Reshaping a minibinder against a MerR family regulator

The surface this binder covered was made of the target's N-terminal stretch, the loop and helix that follow it, and one face of a later helix. It mixed exposed hydrophobic side chains with a few charged ones. The target was a MerR family transcriptional regulator from an unclassified Amycolatopsis, possibly just one domain of the protein.

Target sequence: MADLGNLDDQDYPAFTTGQAAKMLGVQEAFLRSLDTANLVRPHRSEGGHRRYSRRQLTLVVRLREQLDDGHTLAAAARIIGLQDQLTDTQNQLADAENTITDLRAQLDQR

Starting binder, 75 residues: MLSYREEAKELFRRGFEKRAKEKGHLSKFSEEQVEALADSQWNPYLDLVGDRPVTDEEMERVLDVAVKFLRELVQ

Structure prediction before any mutation:
Amino acid sequence: MADLGNLDDQDYPAFTTGQAAKMLGVQEAFLRSLDTANLVRPHRSEGGHRRYSRRQLTLVVRLREQLDDGHTLAAAARIIGLQDQLTDTQNQLADAENTITDLRAQLDQR
Amino acid sequence: MLSYREEAKELFRRGFEKRAKEKGHLSKFSEEQVEALADSQWNPYLDLVGDRPVTDEEMERVLDVAVKFLRELVQ
């Protein structure tokens, strides 16, 4: 069990630029362009090398898919932001509905 | 004689490919991509644990994370 916590952390910066590029089938230059555009900004190791997290690599895939659909990078980023906002709103709605159900149950038990 | 690290790499690769094949994920990636993904998933962990035998629990946990990540990449 020792040291498995970093493995579970989606934000742990595990992957070099070369590993990420090879895994995703993209060029390293593409990954650097996303960093320059402030869209996917990897952490830096103590040696100054870029390190990407699993969450960041998933975002790269999402951006590439929007580019493959013919969107500009700016539009791709906006679409992904809107998708995330929708998901957040849907989750908030579900939480609110659960709270209403719980409160109704409490009132019924008075 | 192979080190524990080299032996672990082979075990993780075999287990990963079996699980990824069972989930149907292998067909969406080239062999090179699967190899790169597999190699990257446990190397950071193996660097942390040093040259010792990995337990079955460690292997199961590492492979669960790797397969989850593969699944997220294919969506």

All structures and binding outcomes here were computed, and none was measured. Each step made one or two substitutions in the parent, the best design up to that point. Substitutions always refer to the binder, which began with its second and third helices against the target.

The first step, E58A, probably made no difference to predicted binding. The glutamate, on helix 3, had only grazed target M1, and alanine grazed target L4 instead. With little contact to lose, shortening it apparently cost little. The starting design remained the parent.

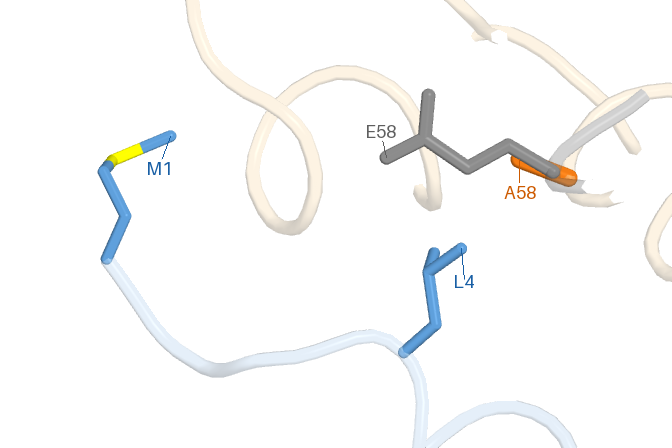
E58A near target M1 and L4, with the old side chain gray, the new one orange and target residues blue. These views use one predicted model apiece and draw its polar contacts as dashes; the text follows the consensus of the predictions, so the two can differ.

Per the model, Q41V probably left recognition of the target intact. Glutamine on helix 2 had rested against target F15, which the shorter valine hardly reached. Elsewhere, binder E72 gained a hydrogen bond to target Q10, while binder V62 lost target L7. These changes may have balanced out, and the parent stayed.

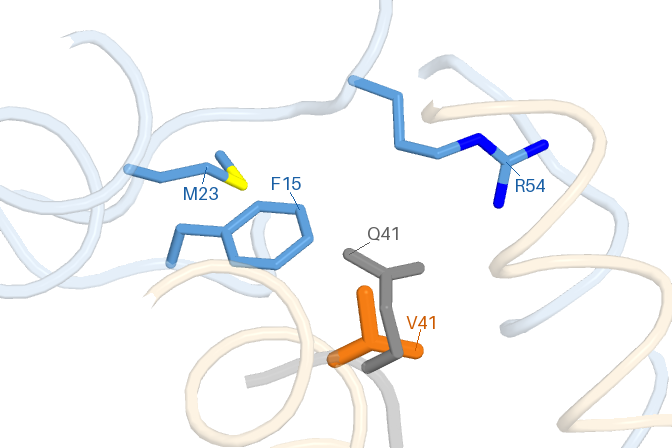
Q41V with target F15, M23 and R54.

Predicted affinity after E58G + F69M stood below that of the parent, and the model could not place the variant reliably. F69, on helix 3, had sat against target F15, M23, R54 and L57. Flexible methionine may have filled that site less well than a ring, and glycine may have loosened the helix, but the two effects could not be separated.

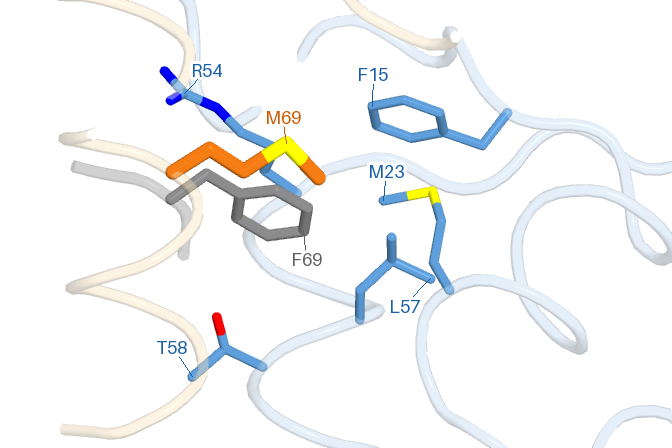
F69M with target F15, M23, R54, L57 and T58.

P44W was predicted to improve binding by a wide margin. Proline on helix 2 had just brushed target A14, whereas tryptophan spread across N6, L7, Y12, A14, F15 and R54. Binder L48 also settled onto target N6 and L7, and the E72 bond to target Q10 appeared, although V62 lost target L7. The large ring seemed to fill space that proline had left empty, and removing proline may also have steadied the helix. This became the parent.

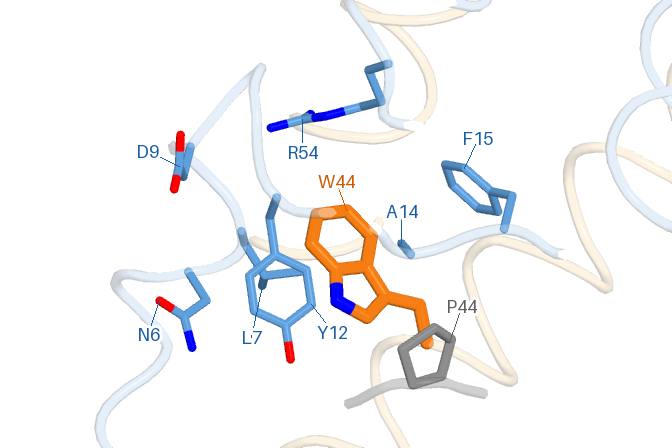
P44W with target N6, L7, Y12, A14, F15 and R54.

Per the model, S40Y + W44K probably impaired recognition severely, leaving no dependable pose. The small S40 on helix 2 had fitted against target F15 and M23, where tyrosine might have been crowded. Lysine meanwhile replaced the broad tryptophan ring with a thin, charged chain. Either could have been responsible.

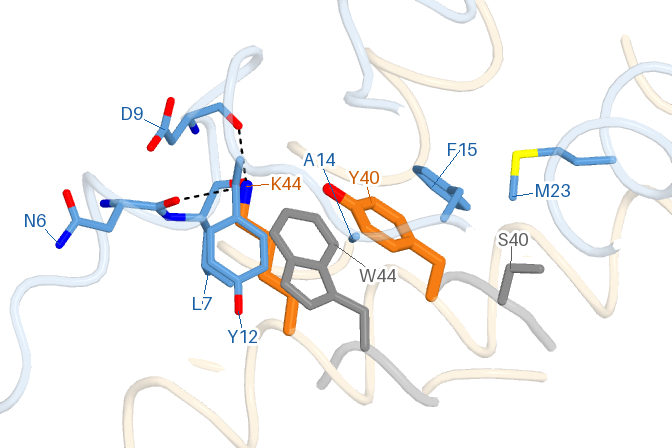
S40Y + W44K with target N6, L7, Y12, A14, F15 and M23.

Predicted affinity after Q33K + E72K fell far below the parent's, again without a trustworthy pose. Q33 on helix 2 had hydrogen-bonded to the backbone of target M23 and L24 and touched M23 and G25. E72 on helix 3 had bonded to target Q10. Lysine can donate hydrogen bonds but cannot accept them, so it may have been a poor stand-in at either site.

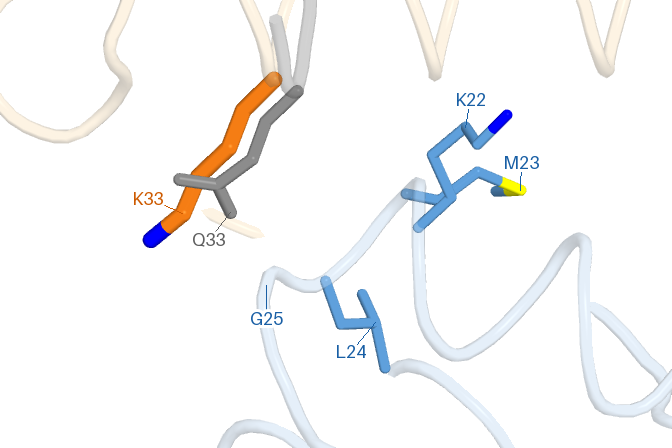
Q33K with target K22, M23, L24 and G25.

F69K + E72V was predicted to weaken binding greatly, and the complex could not be modelled with confidence. In this parent, F69 lay on target F15, R54 and L57. Lysine would bring a positive charge to those hydrophobic side chains and close to the arginine, while valine could not keep the bond to target Q10. Their separate costs were unknown.

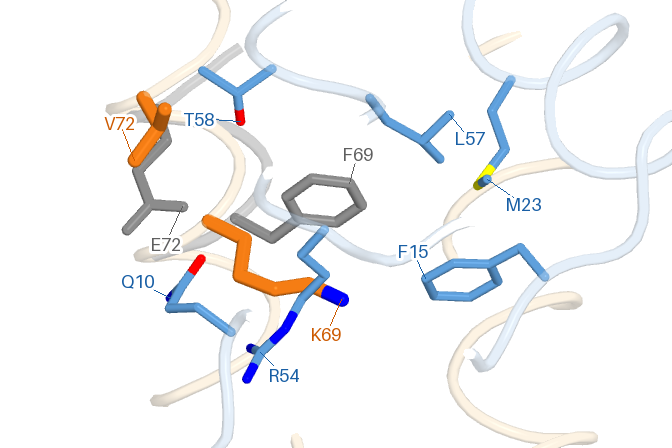
F69K + E72V laid onto the parent's pose, with target Q10, F15, R54 and L57.

Per the model, W44R probably preserved recognition of the target. Arginine kept contact with target L7, Y12 and A14 and, though it gave up F15 and R54, hydrogen-bonded to the backbone of N6 and L7. Binder K68 gained a salt bridge to target D8, V65 met the same residue and V62 regained target L7, while R61 stopped packing against target L4. Polar contacts apparently made up for the missing ring. With no clear gain, W44 stayed.

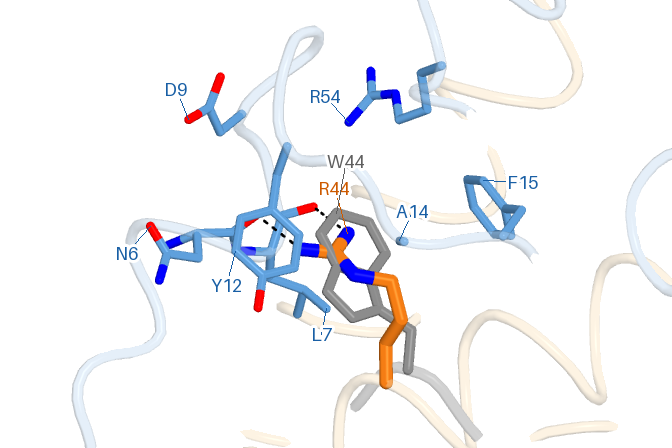
W44R with target N6, L7, Y12, A14, F15 and R54.

Predicted affinity after E58P was far lower than the parent's. The contacts did little to explain this: both residues lay against target L4, binder V62 gained target L7, and W44 lost target F15. Proline lacks the backbone hydrogen that holds a helix together, so strain in helix 3 was a plausible cause, especially as alanine had been tolerated here.

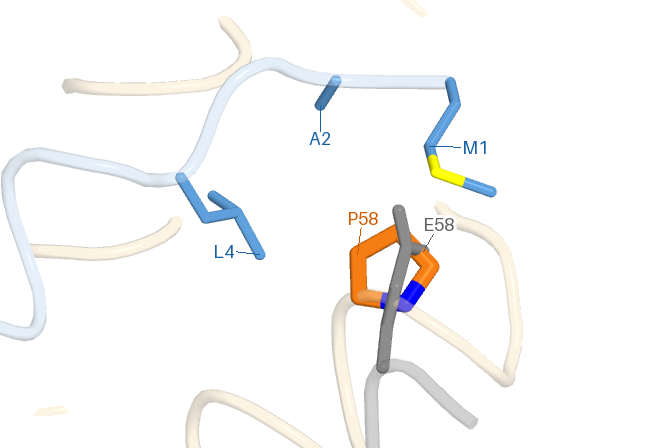
E58P with target M1, A2 and L4.

S40R + E57M probably did great harm to modelled binding, and no convincing pose emerged. E57 on helix 3 had scarcely reached target M1, whereas S40 sat against target F15 and M23. That made a bulky, charged arginine the likelier culprit, although it was never tested alone.

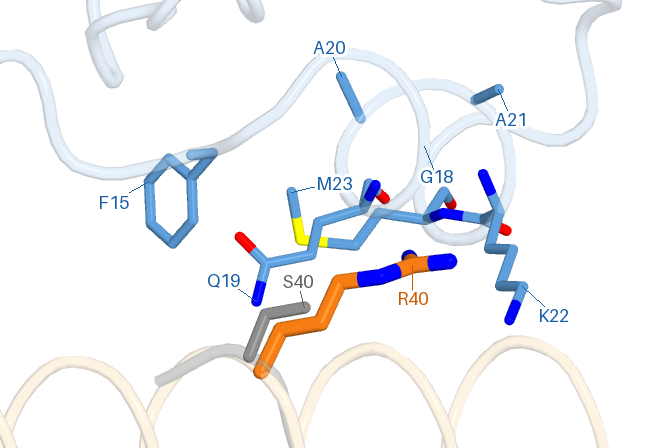
S40R laid onto the parent's pose, with target F15, Q19, K22 and M23.

Per the model, A36M + R61T probably eroded recognition badly, and the binder's placement became uncertain. A36 on helix 2 had nestled against target K22 and M23, perhaps leaving no room for methionine. R61 on helix 3 had leaned on target L4, bonded to its backbone and formed a salt bridge with D8. Threonine is short and uncharged, so both substitutions offered a possible explanation.

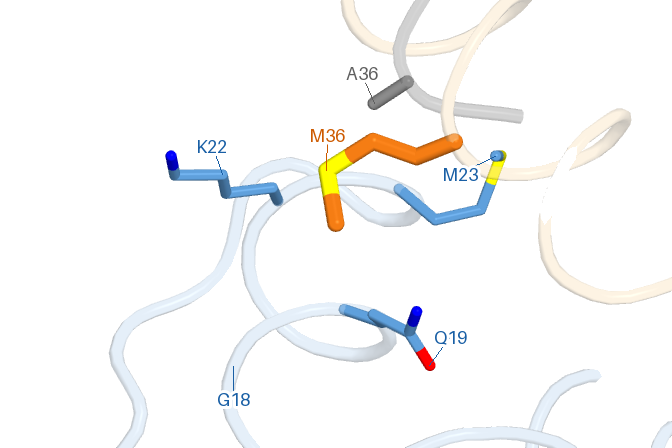
A36M with target Q19, K22 and M23.

Predicted affinity after F69D dropped far beneath the parent's, with no reliable pose. This time the loss belonged to position 69 alone. Aspartate might have paired with target R54, but it could not replace the ring's cover of target F15 and L57, and burying a charge is costly. The site appeared to need hydrophobic bulk.

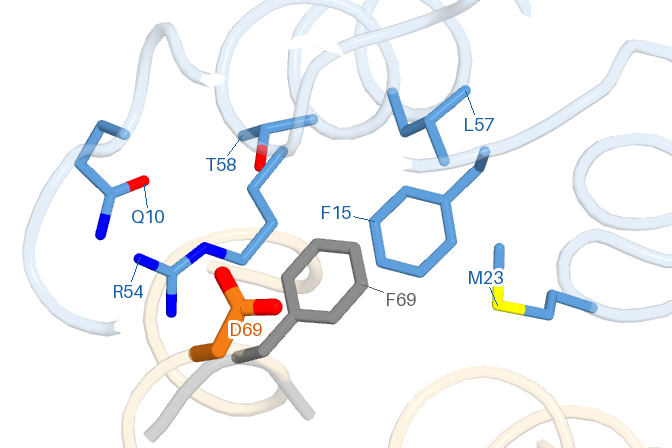
F69D laid onto the parent's pose, with target F15, M23, R54 and L57.

E57L probably had no real effect on computed binding. Glutamate had made only a glancing contact with target M1, and leucine made no lasting contact at all. A hydrophobic side chain seemed to have little to gain at this edge, and the P44W design remained the parent.

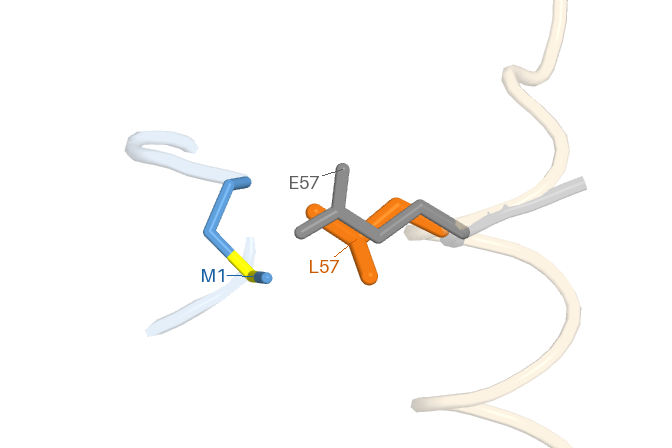
E57L with target M1.

Per the model, G15E + R52K probably enhanced recognition of the target. The contacts gave no clear reason. Binder position 15, on helix 1, made no steady contact before or after, and in the loop at position 52, a light touch on target A2 merely extended to M1. Replacing glycine may have stabilized helix 1, but neither substitution was tried alone. Both were carried forward.

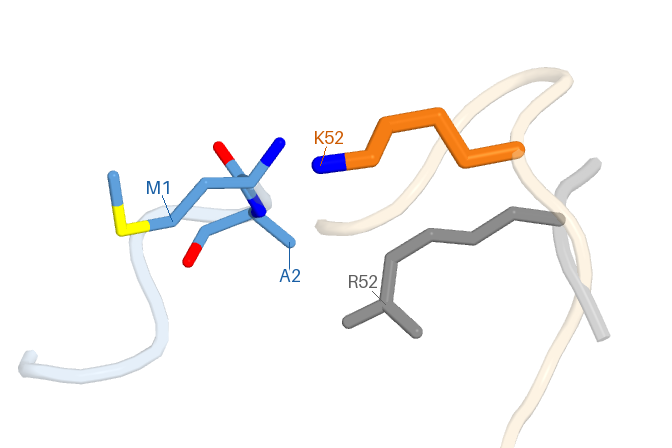
R52K with target M1 and A2.

Predicted affinity after L48F stood below that of the new parent. Leucine on helix 2 had fitted against target L4, N6 and L7. Phenylalanine kept N6 and reached Y12 but left both leucines, and new contacts from binder Q41 to target F15 and R61 to target L7 evidently did not compensate. The branched side chain seemed the better shape, and L48 was retained.

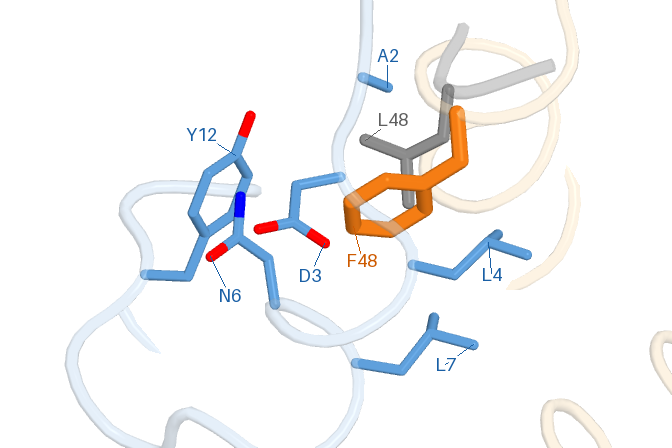
L48F with target L4, N6, L7 and Y12.

Q41F was predicted to strengthen binding. Glutamine had only skimmed target F15 and R54, while phenylalanine pressed against both. A ring can pack with another aromatic and with the flat end of an arginine, and it has reach that valine lacked. Binder E58 also gained a hydrogen bond to the backbone of target A2, and L73 reached target V61. In exchange, V65 lost target L7, F69 lost target F15, and E72 lost its bond to target Q10. This variant became the parent.

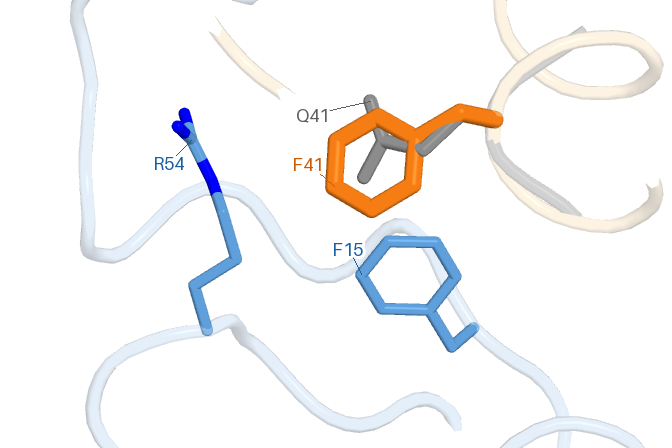
Q41F with target F15 and R54.

Per the model, E58D probably left recognition unchanged. The shorter aspartate kept target L4 but gave up M1 and the backbone bond to A2, suggesting that these contacts at the chain's tip were worth little. E58 stayed.

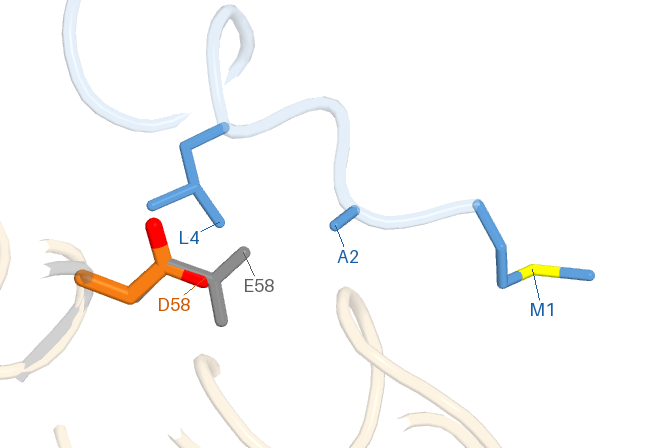
E58D with target M1, A2 and L4.

The best design overall carried G15E + Q41F + P44W + R52K. It had a confidently modelled interface and was predicted to bind far better than the starting design.

Final binder: MLSYREEAKELFRREFEKRAKEKGHLSKFSEEQVEALADSFWNWYLDLVGDKPVTDEEMERVLDVAVKFLRELVQ

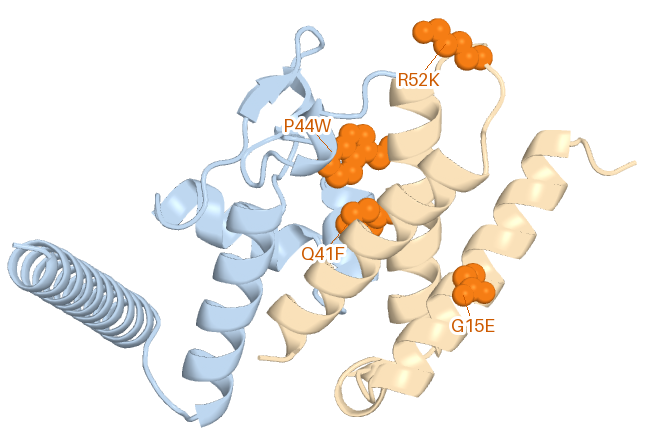
The final complex, with the target pale blue, the binder pale orange and the side chains that differ from the start as orange spheres.

For this target, the predictions favored large side chains around its L7, Y12, F15 and R54. That meant tryptophan at binder position 44, where arginine did about as well, and phenylalanine at 41. They also favored keeping leucine at 48, against target L4 and L7, and phenylalanine at 69, against target R54 and L57.

Evidence from paired substitutions was less certain, but supported small residues at 36 and 40 beside target M23, glutamine at 33 for backbone hydrogen bonds, and arginine at 61 for target L4 and D8. The pair G15E + R52K was favored for reasons that remained unclear, while positions 57 and 58 allowed some variety. The predictions argued against proline at 58, a ring at 48, charge at 69 and, more tentatively, added bulk at 36 or 40.